# A 63-residue minibinder on a bacterial transferase: effects of sequence changes at the interface

## Starting design

The target is a transferase from the Bacteroidota/Chlorobiota group; the chain shown may be one domain of it.

Target sequence: MKRLIPSFIKKLIWQFYLRIKHGRNNKIGRGVVFSKDFISGNNCKIGENTIIGTGVRIGNNVKIGSNCRLEKIEIDDNSHIEGGVIISGFGGGYITIGKECYIGINNILDRSNTITIGDFVHIAGPSTGIWTHSSAGMCLNSIPLADKTEDYRPTSPVFIESNAYIGGNCTIYPGVTIGHHSIVAPNSAVSKDVEPWTMVGGVPAKVIKSLKIKTDAE

Starting binder sequence: SKMGRYSTDFGDDDDAMIDFMADAFTEKELLEFKNMAFKKYKNDKEALETIQEAYDEAMRRKQ

Here is the predicted structure of the unmutated complex.
């Protein structure tokens, strides 16, 4: 008769697997599920109950919070994904996140098309959504949910350039580029490109001010 | 591999844990695990017997 395997032995098996198959000094929380193709660097942490779907690659010193649902994403060194971040979408998009980024709690990234995030980008939570598709065409044209055509669900990529800040509770529309060193104020709906060094806000978002700083160094 | 995903929490499903061991490790790595675990728990007969039984079953499933 097979004896029961105590949880401390199950933990030992997992720690050994992670040590030999993935980067050094990684910490994986209880209840994490990950696809066999998961690739990680060193000194990473993954919080409890997070699901790592197919096509996930993370660099060194990456922290992923609890209860995330991630797939088709690359996250570069020293970036932090807070808890409850959900990747959604139906298309073939892929997400790239550069170095030293912060993605706040309970945010949604729609990968129906591609999302490209540069370095030193902060996206505050909660409840900011980066959207790369819309189903408005389906409902306006009475297209049944079971209809598999894509004609009424257009997709368009989103690009968030380095050193940009996006506040919590924002909506970023498909096809928008957020220029480098820009700020999107909290509670904003961004339907048009944001120029570099520009603060925008509101619904719809409009320019609030220039962020260019006069230097005193000569 | 026959498993598409791995879980860090098999609950009470020890059969799934053994399948994971058989799928995820080479024979050499399984032996390395057993030797490391035997050193760590050398004074715990029940742990050693459990580790040995799990190792033997994982090796059997690889064949």
């Amino acid at each position: 008769m097979k004896r029961l395997i105590p949880s401390f032995i199950k933990k030992l098996i997992w720690q050994f697997y992670l040590r030999i198959k993935h980067g050094r000094n990684n910490k994986i929380g209880r209840g994490v599920v990950f696809s066999k193709d998961f690739i990680s660097g060193n000194n990473c942490k993954i919080g409890e109950n997070t699901i790592i779907g197919t096509g996930v690659r993370i660099g060194n010193n990456v922290k992923i919070g609890s209860n995330c649902r991630l797939e088709k994403i690359e996250i570069d060194d020293n970036s932090h994904i807070e808890g409850g971040v959900i990747i959604s979408g139906f298309g073939g998009g892929y997400i790239t996140i550069g170095k030293e980024c912060y993605i706040g709690i309970n945010n949604i990234l729609d990968r129906s098309n591609t999302i490209t995030i540069g370095d030193f980008v902060h996206i505050a939570g909660p409840s900011t959504g980066i959207w790369t598709h819309s189903s408005a065409g389906m409902c306006l044209n009475s297209i049944p949910l079971a209809d598999k055509t894509e004609d009424y669900r257009p997709t368009s990529p989103v690009f968030i350039e380095s050193n940009a800040y996006i506040g919590g509770n924002c909506t970023i529309y498909p096809g928008v580029t957020i220029g480098h060193h820009s700020i999107v104020a909290p509670n904003s709906a961004v339907s048009k490109d944001v120029e570099p060094w520009t603060m925008v806000g509101g619904v719809p978002a409009k320019v609030i001010k220039s962020l260019k700083i006069k230097t005193d160094a000569e | 591999s026959k498993m598409g995903r791995y879980s860090t929490d098999f609950g009470d499903d020890d059969d799934a844990m053994i399948d994971f061991m058989a799928d995820a490790f080479t024979e050499k790595e399984l032996l390395e695990f057993k030797n490391m675990a035997f050193k760590k728990y050398k004074n715990d007969k029940e742990a050693l017997e459990t580790i040995q039984e799990a190792y033997d079953e994982a090796m059997r499933r690889k064949q």

All structures here are computed, not measured. So are the outcomes: each effect on binding is a computational judgement, drawn from how a structure prediction model rates the interface.

The binder sits on the target's N-terminal helical segment and a neighbouring strand. The helical segment offers a greasy, aromatic surface (I5, F8, I9, L12, I13, W14, F16, Y17, I20) dotted with positive charges (R3, K10, K21). The strand, V33 to S35, leads into K36.

Four parts of the binder make the contact. Its first strand runs beside the target's strand, where binder Y6 shares a backbone-backbone hydrogen bond with target F34 and packs on W14, Y17, F34 and K36. In the loop that follows, T8 hydrogen-bonds to the target's backbone around G29 to V32. Helix 1 lays M17, F20 and M21 over the greasy surface, while D14 and D23 form salt bridges with K10 and K36. Helices 2 and 3 add F33, M36 and Y41 against L12, F16 and F8, and salt bridges from E29 to K21 and from E49 and E53 to R3.

This design is the first reference.

## 1. R5Y

The variant makes one swap, R5Y, in the binder's first strand. Computed binding is essentially unchanged, and the starting design stays the reference.

R5 packs on target V33, F34 and S35. Y5 keeps all three and adds G53. Arginine's charge has no acidic partner among these contacts, which may be why an uncharged aromatic ring serves equally well.

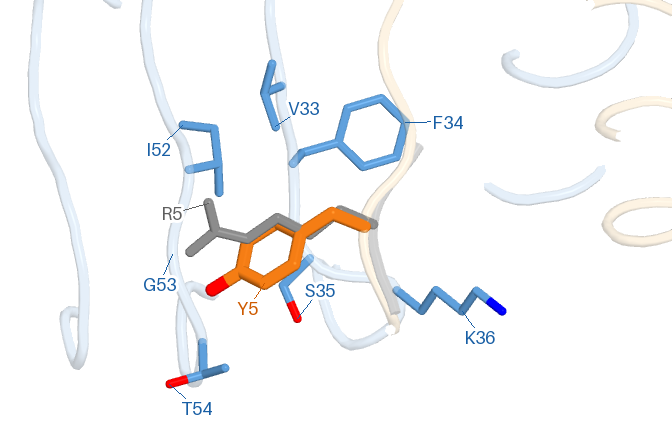
Close-up of R5Y, with the old side chain in gray, the new one in orange and target residues including V33, F34, S35 and G53 in blue. The close-ups each come from a single predicted structure, whose polar contacts are dashed; the discussion ignores those that don't recur across predictions.

## 2. A54L

Here the swap is A54L, in helix 3. It is predicted to bind about as well as the reference, which does not change.

A54 makes only a light contact with target I5. The larger L54 packs on both M1 and I5, but other contacts slip away: binder I18 leaves I5, F25 leaves I13 and I51 leaves I9. The extra greasy contact is probably offset by these losses.

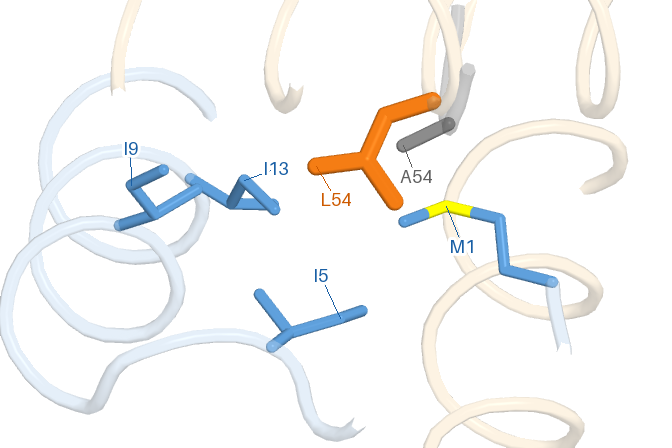
Close-up of A54L, with target residues M1, I5, I9 and I13.

## 3. Y6E + F20A

This variant joins Y6E in the first strand to F20A in helix 1. The modelled interface deteriorates severely, and the reference is kept.

In the reference, Y6 packs on target W14, Y17, F34 and K36 and pairs with F34 through the backbone, while F20 packs on I13, W14 and Y17. The variant has no dependable predicted pose, so its new contacts cannot be read. Losing two aromatic side chains from an aromatic patch is a likely cause, though the pair does not show which loss matters more.

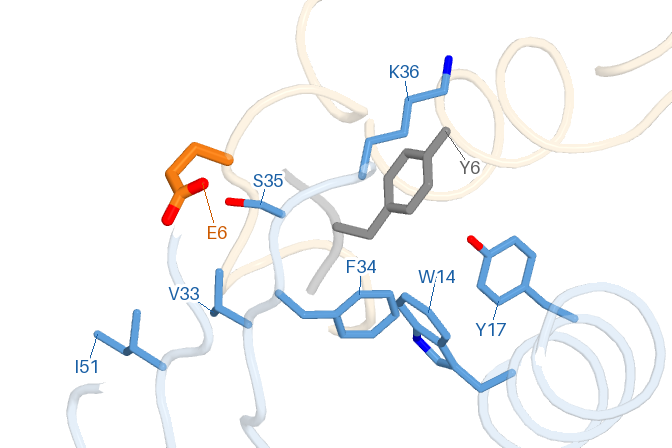
Close-up of Y6E, with the variant laid onto the earlier design's pose and target residues including W14, Y17, F34 and K36.

## 4. E46Q + R61M

Two helix 3 swaps come together, E46Q and R61M. Computed binding holds level, so the starting design remains the reference.

E46 only grazes target R3, and Q46 does the same. Position 61 has no lasting contact with the target either before or after. Binder M3 gains a backbone hydrogen bond to K36, with no visible benefit. Both swaps remove a charge, and neither charge appears to be doing much at the interface.

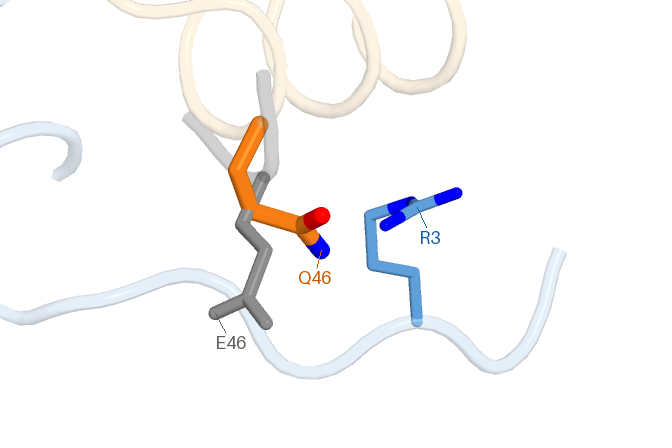
Close-up of E46Q, with target residue R3.

## 5. E46P + A47V

The swaps are E46P and A47V, neighbours in helix 3. The prediction again shows no real change, and the reference stands.

P46 keeps the slight contact with target R3, and V47 still packs on F8 as A47 does. Elsewhere, binder Y41 loses L12 and I51 loses I9. Valine is nonpolar like alanine, which may explain why the contact with F8 survives; the contacts do not show why the losses elsewhere cost so little.

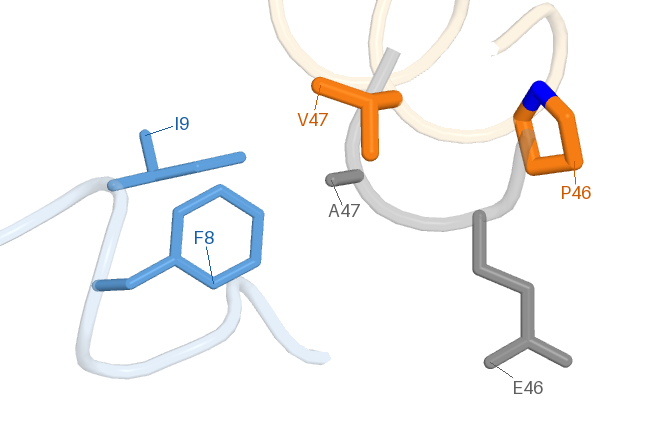
Close-up of A47V and E46P, with target residues F8 and I9.

## 6. R5Y + F10L + M17Y

This variant brings back R5Y and adds F10L, in the loop before helix 1, and M17Y, in helix 1. It is predicted to bind better than the starting design and becomes the new reference, carrying all three swaps forward.

Y5 again adds G53 to its contacts with V33, F34 and S35. L10 loses the packing that F10 has on target W14. M17 packs on I5, K10 and I13, whereas Y17 is seen only against K10, and binder F25 also loses I13. These contacts do not explain the gain. R5Y alone is neutral in the starting design, so the improvement probably depends on F10L, M17Y or the combination.

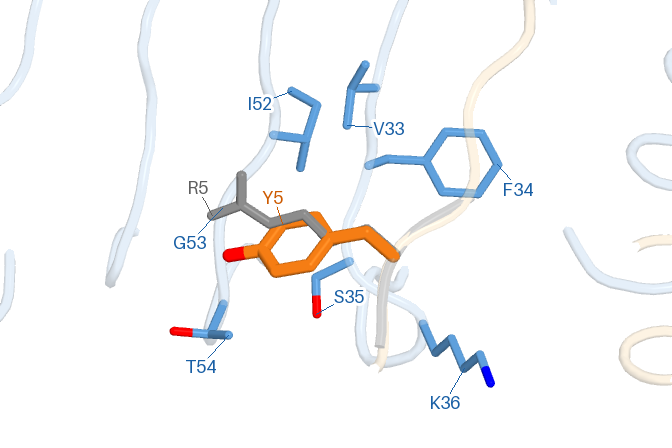
Close-up of R5Y, with target residues including V33, F34, S35 and G53.

## 7. D14L + T50V

On the new reference, D14L in helix 1 is combined with T50V in helix 3. Computed binding goes up by a large margin. This variant becomes the reference, and both swaps are carried forward.

D14 packs on target L4 and I5, hydrogen-bonds to the backbone of I5 and forms a salt bridge with K10. L14 gives up that polar role, packs on R3 and I5, and shares a backbone-backbone hydrogen bond with R3. Binder D12 now forms the salt bridge with K10 and a backbone-backbone hydrogen bond with I5. T50 packs on R3, I5 and I9; V50 packs on P6 and I9. Y17 gains I5, while I18 loses it. Two nonpolar side chains plausibly suit this greasy surface better, with K10 still paired, but the swaps are not separated.

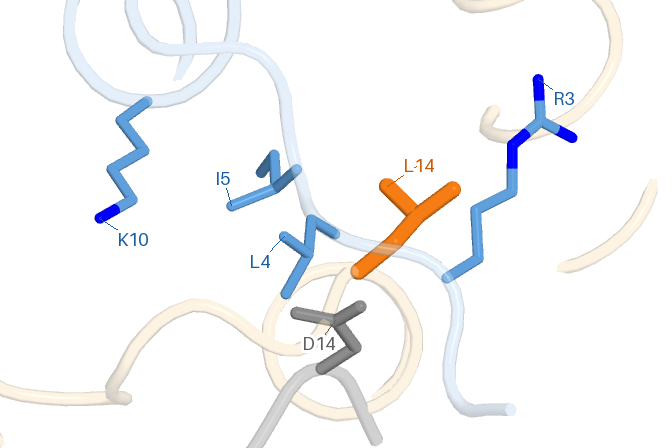
Close-up of D14L, with target residues R3, L4, I5 and K10.

## 8. L14W + K40I

The next variant pairs L14W in helix 1 with K40I in helix 2. It is predicted to bind worse, so L14 and K40 are retained.

The binder's W14 keeps L14's contacts with target R3 and I5, including the backbone hydrogen bond with R3, and adds P6. I40 touches L12 as faintly as K40 does. Binder V50 gains F8, but G11 loses its backbone hydrogen bond to K10 and M36 loses L12. The bulk of tryptophan may disturb its surroundings more than the added contact repays, although K40I could contribute.

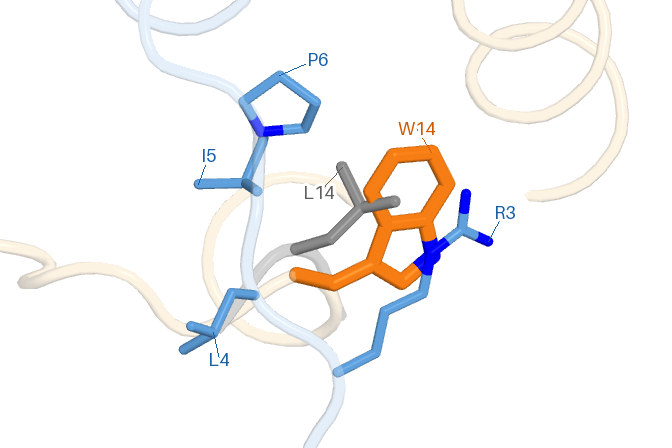
Close-up of L14W, with target residues R3, L4, I5 and P6.

## 9. D9A

A single swap, D9A, changes the loop between the first strand and helix 1. The modelled interface deteriorates, and the reference keeps D9.

In the starting design D9 forms a salt bridge with target R30, but in the current reference it only skims G31. A9 lightly meets G31 and V32. The clearer change is nearby, where binder G11 loses its backbone hydrogen bond to K10. Removing a negative charge close to a positively charged stretch of target may also count against the swap.

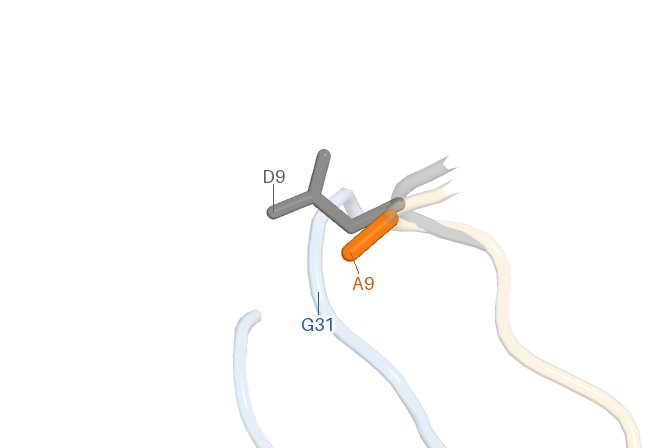
Close-up of D9A, with target residue G31.

## 10. F20K + A24G + E29D

Three swaps are made at once: F20K and A24G in helix 1, and E29D in helix 2. Predicted binding collapses, and none is kept.

In the reference, F20 packs on target I13, W14 and Y17. A24 packs on Y17 and makes a backbone hydrogen bond to K21, and E29 packs on I20 and forms a salt bridge with K21. No trustworthy pose is predicted for the variant, so the fate of these contacts is unknown. A charged lysine in place of an aromatic ring on a greasy patch is a plausible reason, but the other two swaps cannot be cleared.

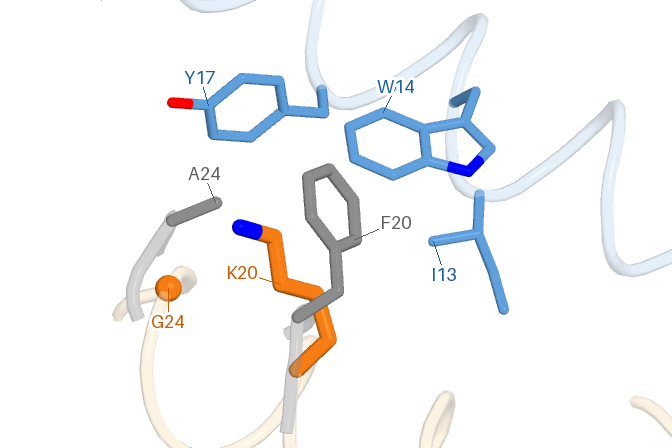
Close-up of F20K and A24G, with target residues I13, W14 and Y17.

## 11. Y17E + E32D + V50A

This variant combines Y17E in helix 1, E32D in helix 2 and V50A in helix 3. It is predicted to bind far worse, and the reference is unchanged.

Y17 now packs on target I5, K10 and I13; E17 keeps the first two and loses I13. D32 has only a faint contact with F16, where E32 packs on it. A50 holds I9 but not P6, and binder E53 loses its salt bridge with R3. Every swap weakens a contact, probably through shorter side chains or, at position 17, a charge facing a greasy surface. Their shares cannot be told apart.

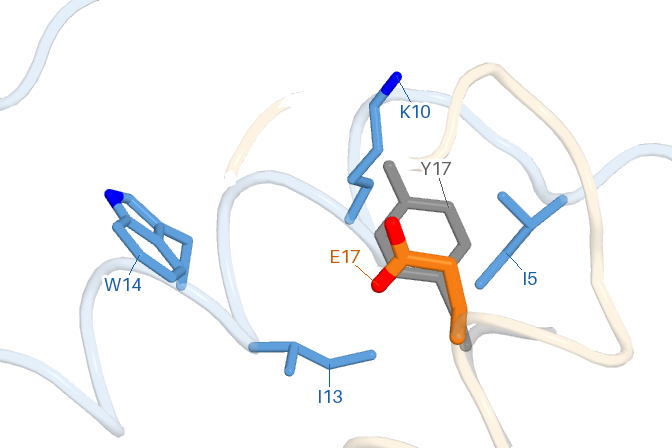
Close-up of Y17E, with target residues I5, K10, I13 and W14.

## 12. Y17V + Y41M

Two tyrosines are replaced, with Y17V in helix 1 and Y41M in helix 2. The swaps are predicted to diminish binding sharply, and both tyrosines stay in the reference.

V17 retains target I5 and K10 but loses I13. M41 keeps both of Y41's partners, F8 and L12. Around them, binder K40 gains L12, M36 loses it, and V50 loses P6. Both replacements are nonpolar, so greasiness alone does not seem to be enough; the missing aromatic rings are a likely factor, at one position or both.

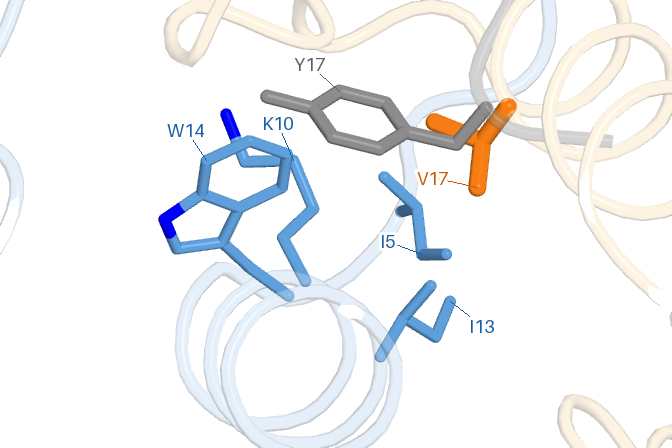
Close-up of Y17V, with target residues I5, K10, I13 and W14.

## 13. Y6R + D9P + D23E

The swaps are Y6R in the first strand, D9P in the following loop and D23E in helix 1. Computed binding goes down steeply, and the reference is retained.

Y6 packs on target Y17, F34 and K36 and pairs with F34 through the backbone. R6 has no stable contact at all. The damage spreads along the strand: binder G4 loses its backbone hydrogen bond with K36, and Y5 loses V33 and F34. P9 gains V33, V50 gains F8, and E23 preserves the salt bridge with K36. Placing a positive arginine near positive K36, in place of an aromatic ring, is a probable contributor, but D9P may share the blame.

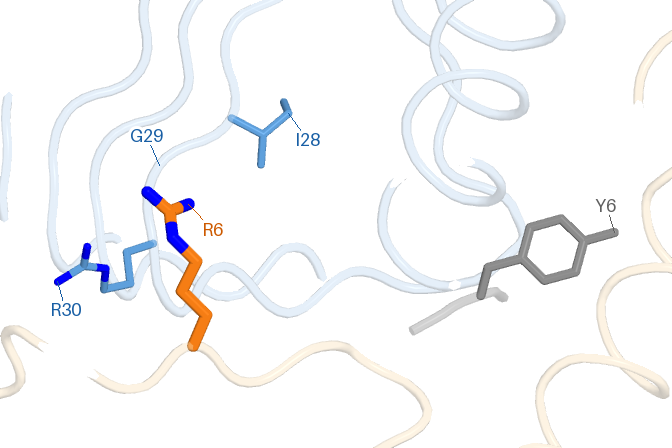
Close-up of Y6R, with the old binder laid onto the new pose and target residues I28, G29 and R30.

## 14. L10E

Only one swap is made, L10E, in the loop before helix 1. The modelled interface deteriorates greatly, and L10 remains.

L10 has just a slight contact with target W14, and E10 has none that lasts. Meanwhile binder D15 and E57 gain salt bridges with R3, and V50 gains F8. These gains evidently do not compensate. A charged side chain is a poor match for a spot beside tryptophan, though the contacts alone do not account for so large a drop.

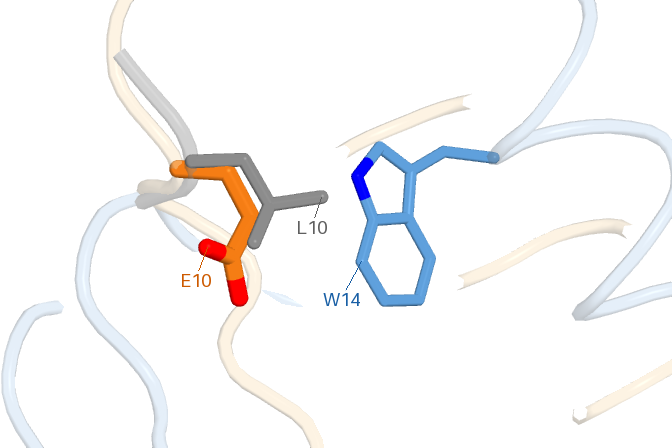
Close-up of L10E, with target residue W14.

## 15. D44N

The swap is D44N, in the loop between helices 2 and 3. It is predicted to boost binding, and the variant becomes the new reference with N44 carried forward.

D44 has no settled contact with the target, while N44 comes lightly against F8. At the far end of the interface, binder M3 now packs on D37. Losing a negative charge near a greasy phenylalanine may help, but such small changes leave most of the gain unexplained.

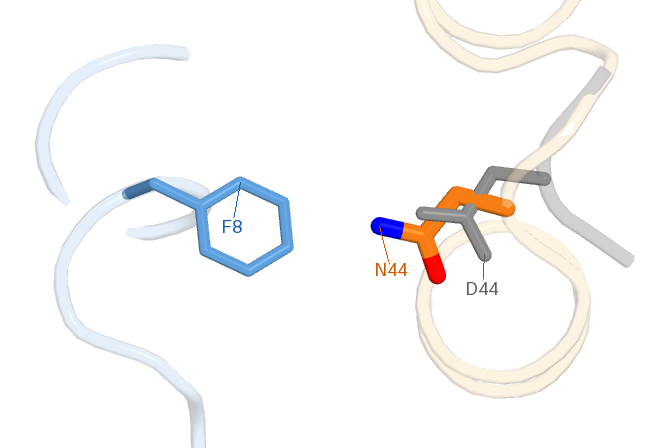
Close-up of D44N, with target residue F8.

## 16. F25W + F33L + Y41L

This variant changes F25W, in the loop between helices 1 and 2, together with F33L and Y41L in helix 2. It is predicted to bind far worse, and the D44N variant remains the reference.

F25 packs on target F16 and Y17; W25 keeps Y17, gains I13 and I20, and loses F16. L33 holds F16 but gives up L12 and I13. L41 keeps F8 and L12. Binder M3 also loses D37, and M21 loses I13. The smaller, non-aromatic leucine at position 33 is one likely weakness, but the trio does not isolate it.

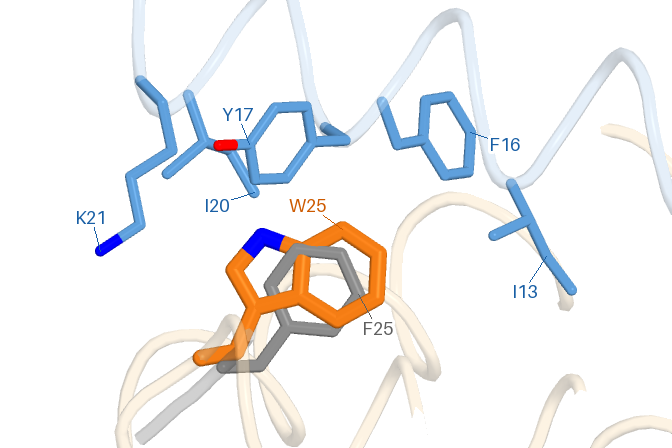
Close-up of F25W, with target residues I13, F16, Y17, I20 and K21.

## Final design

The best design overall is the D44N variant. It differs from the starting design by R5Y, F10L, D14L, M17Y, D44N and T50V, and is predicted to bind far better.

Final binder sequence: SKMGYYSTDLGDDLDAYIDFMADAFTEKELLEFKNMAFKKYKNNKEALEVIQEAYDEAMRRKQ

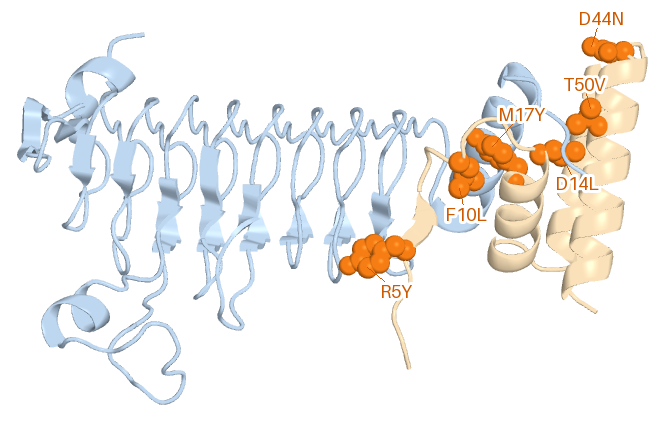
The whole final complex, with the target in pale blue, the binder in pale orange and the side chains that differ from the start as orange spheres.

## What this target wants from a binder

The predictions favor a binder that covers the greasy helical surface, pairs with the strand beside it and answers the surrounding positive charges.

On the strand side, position 6 carries much of the load. Tyrosine there reaches Y17, F34 and K36, and both variants that replace it, with glutamate or arginine, fall sharply, though always alongside other swaps. Position 5 is more tolerant: arginine and tyrosine are predicted to do equally well in the starting design. In the next loop, D9 is worth keeping, since alanine alone lowers predicted binding. Position 10 should stay nonpolar, because glutamate alone is very costly.

In helix 1, the predictions favor tyrosine at 17 and an aromatic side chain at 20. Glutamate and valine at 17, and alanine and lysine at 20, all appear in variants that fare far worse, but never alone. Leucine suits position 14 in the best designs; tryptophan there, combined with K40I, is worse. Position 50 seems to prefer valine, though its evidence is also shared with other swaps.

In helix 2, F33 and Y41 are best left aromatic until each is tested singly. Acidic side chains belong where a positive partner waits: D12 by K10, D23 by K36, E29 by K21 and E53 by R3. Away from such partners, an acid may be a burden, as the gain from D44N hints. Positions 46, 54 and 61 offer little leverage in the swaps tried.

The main things to avoid are charges facing the greasy surface, the loss of aromatic rings that cover it, and extra bulk judged only by the contacts it adds.